# Designing a minibinder against Mycoplasmopsis synoviae dephospho-CoA kinase

The target is dephospho-CoA kinase from Mycoplasmopsis synoviae.

Target sequence: MIAVVGKVCSGKTTFLKKLEQEGKKVFIADEFVKSLYENKDFCQKMQKLINFDLLTKNKLDKFKIKKLFSENKDLFEEFEKQVHLEVFKYLSENKFDFAEIPALNSKHANFCSLISKIYVHKVDENTRIKFCKKRNVDSEALKILDALNSYNWTDLKNYNGILVVDKL

Starting binder sequence: HLSPEDQARRRELERQADAAKNTIKWKIAEYEGLFNSPDSKDDSPETRRKKREMMEDIKRLFREWQRLIREIEAM

Here is the predicted structure of the unmutated complex.
Amino acid sequence: MIAVVGKVCSGKTTFLKKLEQEGKKVFIADEFVKSLYENKDFCQKMQKLINFDLLTKNKLDKFKIKKLFSENKDLFEEFEKQVHLEVFKYLSENKFDFAEIPALNSKHANFCSLISKIYVHKVDENTRIKFCKKRNVDSEALKILDALNSYNWTDLKNYNGILVVDKL
Amino acid sequence: HLSPEDQARRRELERQADAAKNTIKWKIAEYEGLFNSPDSKDDSPETRRKKREMMEDIKRLFREWQRLIREIEAM
Repeated sequence: MIAVVGKVCSGKTTFLKKLEQEGKKVFIADEFVKSLYENKDFCQKMQKLINFDLLTKNKLDKFKIKKLFSENKDLFEEFEKQVHLEVFKYLSENKFDFAEIPALNSKHANFCSLISKIYVHKVDENTRIKFCKKRNVDSEALKILDALNSYNWTDLKNYNGILVVDKL
Repeated sequence: HLSPEDQARRRELERQADAAKNTIKWKIAEYEGLFNSPDSKDDSPETRRKKREMMEDIKRLFREWQRLIREIEAM
């Protein structure tokens, strides 16, 4: 499976949706995690495992998860672990051509073991700025998010033994 | 190259840096929700002040994250 990476506002999701329309099997972690937050069995499991109020109308509530993060780092780490393990299980049990995975460097799940190649999706900086303006992404926030990125994908040829390419 | 004591310190600094990074990401999401939500058409002085205060908190945490990274890199 090919992991698709890129900067904020690089158009990764649009690119992945186009591949899906062309008949490729595509995994988008944000969409899967959103569905987990509404999955009855997962939500009940999380409420039993995490001694913290997490649910609204029997679904995981983003505001309560954010409160958990601010109030209890150890319980939030357990929450994050369970989400990563569920994503890893789903990717292991299903065959995908392309995947957008938010945490290739997860300490909870070895996503790199499922990846044969990393594709860096790029757009020119002027186009990226235009995409960010359409999303109303604050420019100061964007600079901070870019700096928090642990990897400069643009210049890498290899990541953890996985080939990094800028063309498919 | 690192002693066991220095290895333990590095792991602690990395844990703190990871925690700071996650805090910054969540605070940016909150900032974007307040500023870029469909309901954030208000450009009042109070709304602008609130946005500035949130961004200053984010920048403070970002400077702490940078400090932690520099300390890790110096080891």

All structures and binding effects described here are predicted by computation rather than measured in a laboratory.

## The binder's first helix

The first variant changes binder Arg15 to Gln and Asp18 to Glu, and is predicted to be harmless. Position 15 has no stable contact with either residue, and the longer Glu18 only grazes target Asn105. The starting design remains the reference.

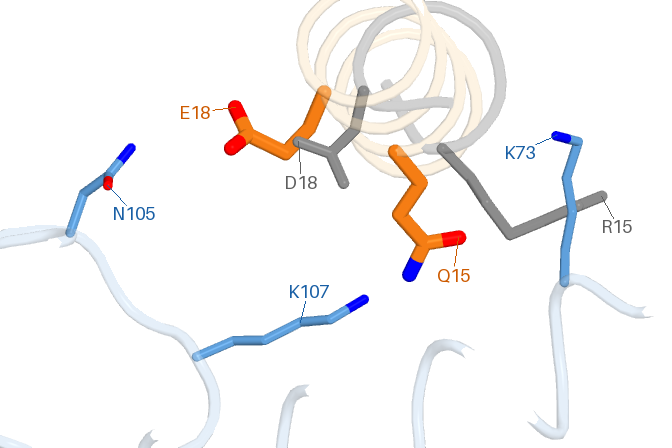
Arg15 to Gln and Asp18 to Glu near target Lys73, Asn105 and Lys107, with old side chains gray, new ones orange and target residues blue. In every panel, a dashed line is a polar contact in that particular model; the description keeps to bonds found in a majority of the models.

With Arg15 to Gln and Asp18 to Gly, the modelled interface is again essentially unchanged. Neither position engages the target before or after, which suggests that the Asp18 side chain is dispensable. The reference stays.

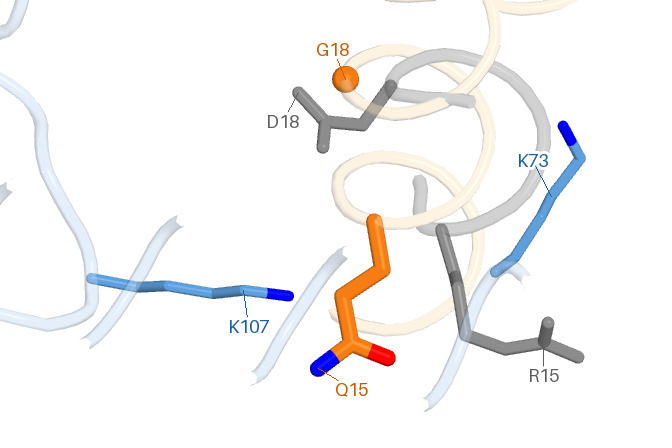
Arg15 to Gln and Asp18 to Gly, with target Lys73 and Lys107.

Changing Lys21 to Tyr and Trp26 to Tyr is predicted to be very harmful. In the reference, Lys21 lies against target Leu148 and hydrogen-bonds to its backbone, while Trp26 nestles among target Ile65, Lys66, Phe69 and Phe76. A smaller, more polar ring may cover that patch poorly, but the variant cannot be placed reliably, so the cause is uncertain.

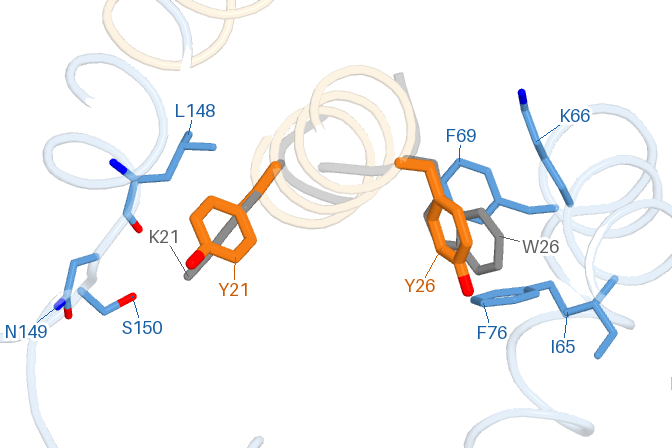
Trp26 to Tyr and Lys21 to Tyr, overlaid on the earlier pose, with target Ile65, Lys66, Phe69, Phe76 and Leu148.

When Lys25 goes to Met and Ala29 to Glu, the modelled interface improves. Met25, like the lysine, only brushes target Leu145 and Leu148. Ala29 had no lasting contact, whereas Glu29 forms a salt bridge with target Lys62, the likelier source of the gain. Both substitutions enter the reference.

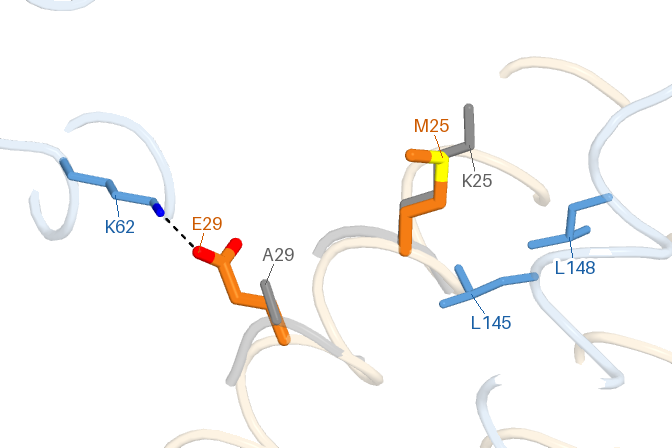
Lys25 to Met and Ala29 to Glu, with target Lys62, Leu145 and Leu148.

## Around target Asp138 and Leu148

Lys21 to Leu with Tyr31 to His makes the modelled interface deteriorate sharply. Leucine cannot make the hydrogen bond of Lys21 to the target Leu148 backbone, and histidine may be too short to copy Tyr31, which rests on target Asp138 and hydrogen-bonds to it. No dependable binding geometry emerges to test either idea, and the reference is kept.

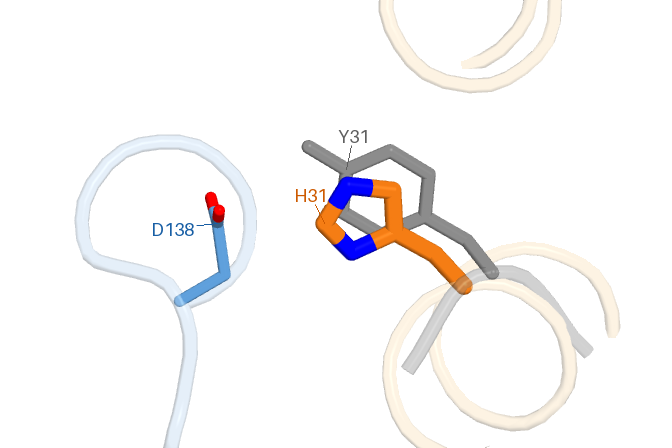
Tyr31 to His, overlaid on the earlier pose, with target Asp138.

Glu32 to Trp, together with Trp65 to Ile in the second helix, is predicted to be strongly harmful. Trp32 trades a hydrogen bond to the target Asp138 backbone for packing against target Val137, Ala141 and Leu145. Ile65 keeps target Leu148 but loses Ala147, and binder Ile28 comes away from target Ala141 and Ile144. The new bulk may displace existing packing, although the smaller residue at 65 could equally be responsible.

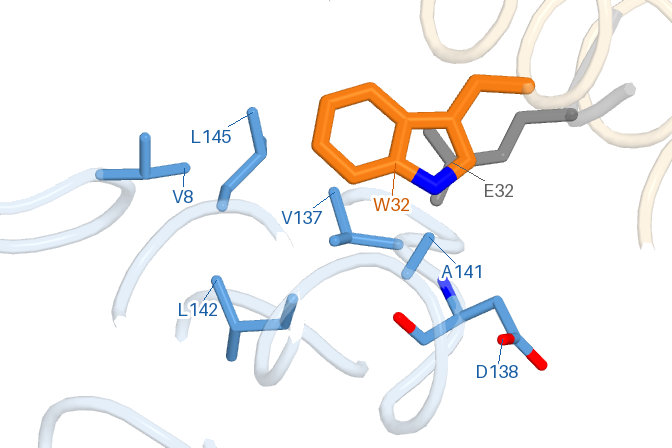
Glu32 to Trp, with target Val137, Asp138, Ala141 and Leu145.

The modelled interface deteriorates severely with Ile24 to Phe and Phe62 to Lys. In the reference, Ile24 touches target Leu148, and second-helix Phe62 covers target Ile144, Ala147 and Leu148. A charge is probably unwelcome on this nonpolar surface, and Phe24 may crowd it, but the variant's placement is too uncertain to say.

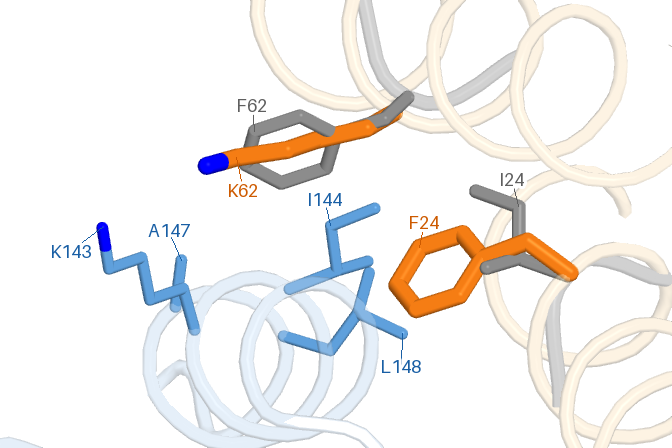
Phe62 to Lys and Ile24 to Phe, overlaid on the earlier pose, with target Ile144, Ala147 and Leu148.

## Charged and nonpolar patches

Glu29 to Lys, paired with Pro38 to Glu, is predicted to be harmful. Loop position 38 stays clear of the target, while Lys29 forfeits the salt bridge to target Lys62 and puts a like charge nearby. This supports the inference that an acid suits position 29, and the reference retains it.

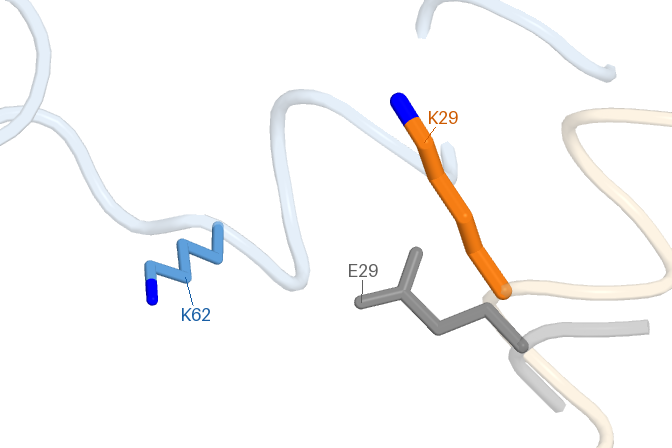
Glu29 to Lys, with target Lys62.

With Ile28 to Ala and Phe62 to Leu, the modelled interface deteriorates greatly. Ala28 loses the isoleucine's hold on target Ala141, Ile144 and Leu145. The binder settles in a different pose, with Leu62 on those same residues and away from target Ala147 and Leu148. Shrinking both side chains may leave too little bulk to maintain the original arrangement.

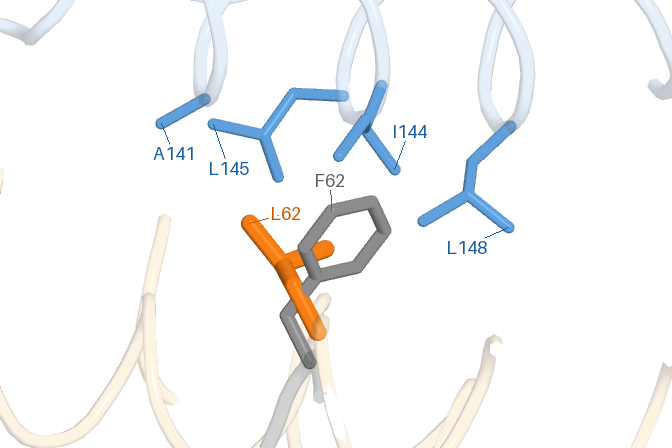
Phe62 to Leu, with the old binder overlaid on the new pose and target Ala141, Ile144, Leu145 and Leu148.

Ala19 to Leu combined with Glu32 to Gly is predicted to be helpful. Where alanine only grazed target Phe69, Leu19 sits against both that ring and target Lys73. Gly32 gives up the hydrogen bond to the target Asp138 backbone and lightly touches target Asn136, while binder Asn36 gains packing on Asp138. Added nonpolar contact and extra room beside the loop may both contribute. This variant becomes the reference.

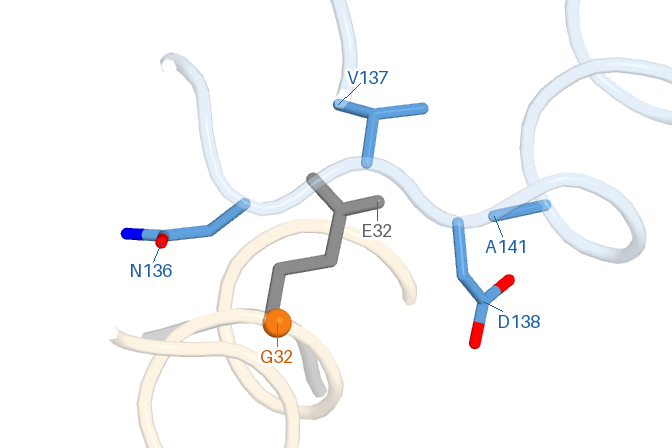
Glu32 to Gly, with target Asn136, Val137, Asp138 and Ala141.

## Beside target Phe69 and the Asp138 loop

Leu19 to Phe and Lys21 to Phe leave the modelled interface about level. Phe19 keeps target Phe69 and Lys73. Phe21 stays on target Leu148 but loses the hydrogen bond that the lysine now makes to target Asn149. Lysine therefore seems inessential here, so its loss alone is unlikely to explain the earlier setbacks. The reference is unchanged.

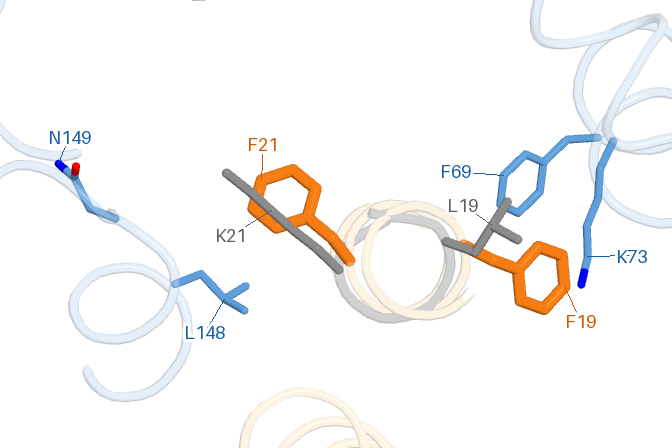
Leu19 to Phe and Lys21 to Phe, with target Phe69, Lys73, Leu148 and Asn149.

Tyr31 to Arg with Asn36 to Lys is predicted to be harmless. Arg31 replaces the tyrosine's hydrogen bond and packing with a salt bridge to target Asp138. Lys36 loses the asparagine's contacts with target Asn136 and Asp138, but binder Phe35 now leans on both, and the Gly32 backbone hydrogen-bonds to Asn136. Gains and losses appear to cancel, and neither substitution is retained.

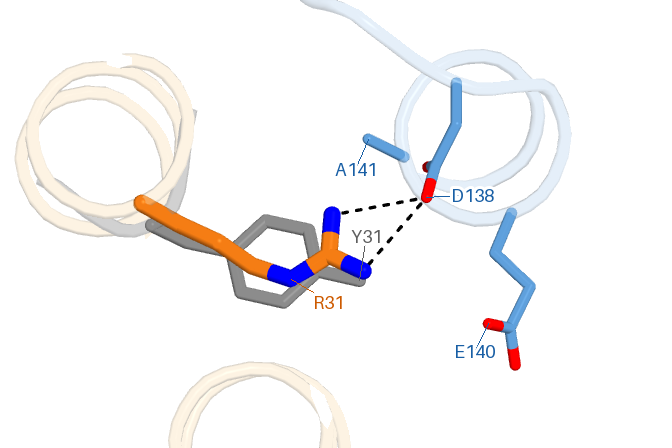
Tyr31 to Arg, with target Asp138, Glu140 and Ala141.

Substituting Leu19 to Glu and Tyr31 to Asp is predicted to be very harmful. Glu19 gains a salt bridge to target Lys73 but leaves target Phe69. Asp31 has no stable contact, and binder Asn36 also loses its packing on the loop. Repulsion between Asp31 and target Asp138 is a plausible cause, alongside the lost nonpolar contact at 19.

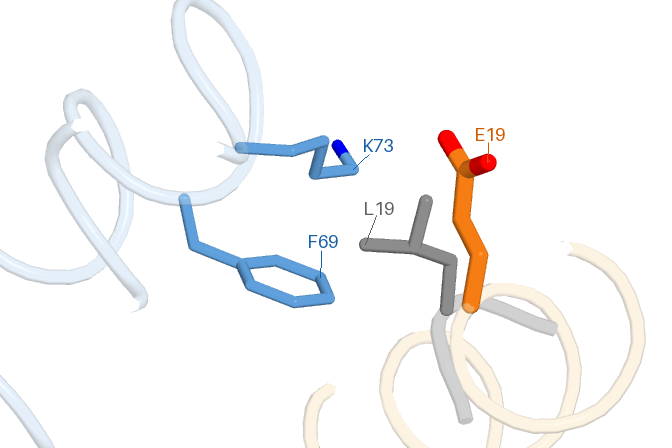
Leu19 to Glu, with target Phe69 and Lys73.

Under Thr23 to Glu and Met55 to Leu, the modelled interface deteriorates. Glu23 lies closer against target Phe69 than the threonine did, but brings a charge to a nonpolar ring. In the second helix, Leu55 keeps target Glu140 and loses Ala141, perhaps for lack of methionine's reach. The reference stands.

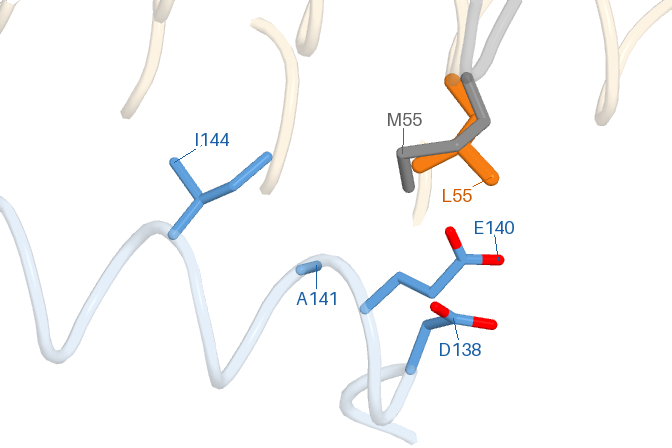
Met55 to Leu, with target Asp138, Glu140, Ala141 and Ile144.

Leu19 to Tyr and Thr23 to Ile are together predicted to be harmless. Tyr19 preserves the packing on target Phe69 and Lys73 and adds hydrogen bonds to the backbone of target Phe69 and Ser70. Ile23 loses the threonine's slight touch on Phe69. The added bonds bring no net benefit, so the reference keeps Leu19 and Thr23.

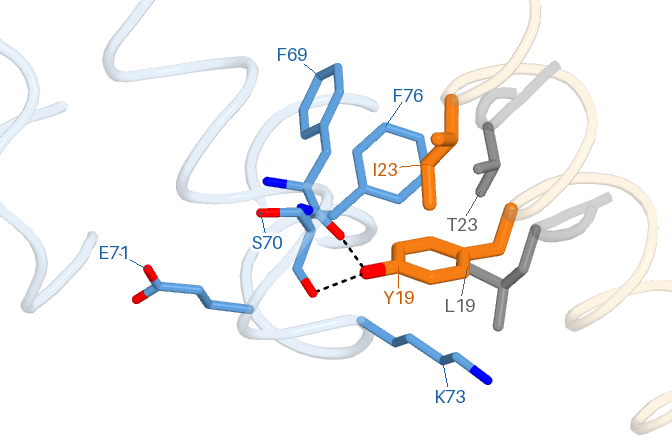
Leu19 to Tyr and Thr23 to Ile, with target Phe69, Ser70 and Lys73.

## Along the target helix bearing Ile144

Ile28 to Met with Tyr31 to Lys is predicted to be harmful, and is set aside. Met28 touches target Ala141, Ile144 and Leu145, as isoleucine does. Lys31 forms a salt bridge with target Asp138, but neither it nor binder Asn36 packs there. Since Arg31 was tolerated with a similar bridge, the contacts do not clearly explain the decline.

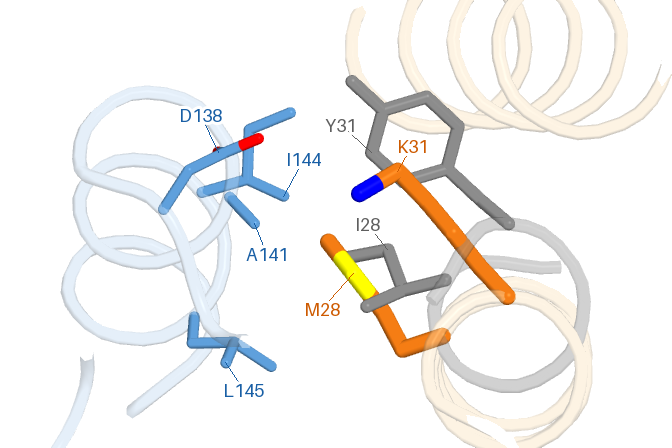
Ile28 to Met and Tyr31 to Lys, with target Asp138, Ala141, Ile144 and Leu145.

With Asn22 to Thr and Phe62 to Leu, the modelled interface improves, and both substitutions join the reference. Thr22 stays on target Phe69, and Leu62 covers target Ile144, Ala147 and Leu148 as phenylalanine did. Binder Glu29 adds a salt bridge to target Lys66, and binder Tyr31 takes over target Ala141 from Ile28, suggesting a subtle reseating. Leu62 is tolerated here with Ile28 intact, which points to Ala28, or that pairing, as the earlier problem.

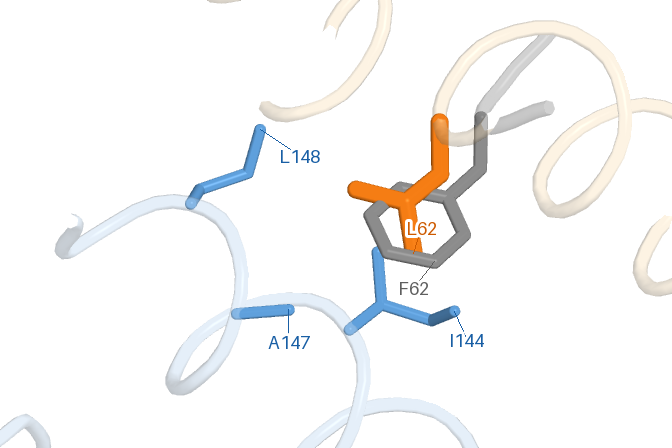
Phe62 to Leu, with target Ile144, Ala147 and Leu148.

## What the predictions favor

This last variant is the best overall and is predicted to bind far better than the start, with a confidently modelled interface. It carries Ala19 to Leu, Asn22 to Thr, Lys25 to Met, Ala29 to Glu, Glu32 to Gly and Phe62 to Leu.

Final binder sequence: HLSPEDQARRRELERQADLAKTTIMWKIEEYGGLFNSPDSKDDSPETRRKKREMMEDIKRLLREWQRLIREIEAM

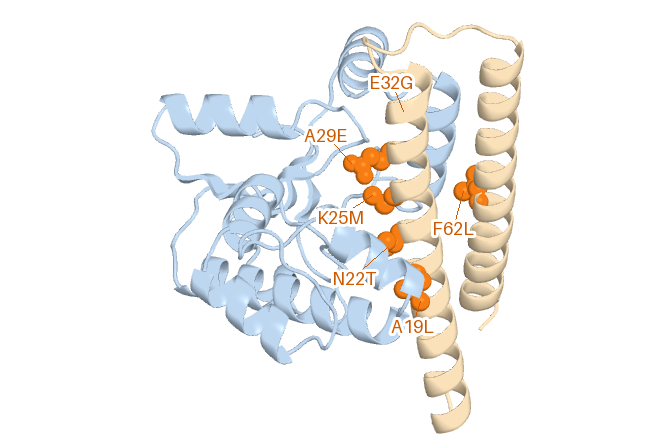
The final complex, with the target pale blue, the binder pale orange and side chains that differ from the start as orange spheres.

Because substitutions came in pairs, preferences at single positions are inferences. The predictions favor nonpolar cover on two target patches. Binder Ile24, Ile28, Met55, Ile58, Leu62 and Trp65 line the surface from target Ala141 to Leu148, joined by Lys21. Binder Trp26, Thr22 and a sizeable uncharged residue at 19 (Leu, Phe or Tyr) gather around target Phe69.

Around these patches, the models favor complementary polar groups. An acid at binder position 29 meets target Lys62 and Lys66, while Tyr31 and Asn36 engage target Asp138, with Arg31 tolerated alongside Lys36. In the final model, binder Arg15 also pairs with target Asp74 and Glu77, binder Lys51 with target Asp138, and binder Lys59 with target Glu140.

The predictions argue against like charges, such as Lys29 or Asp31, and against charges at binder positions 19, 23 or 62, where they face nonpolar groups. They also caution against bulk at 32, where glycine suffices, and against shrinking Trp26, Ile28 or Trp65.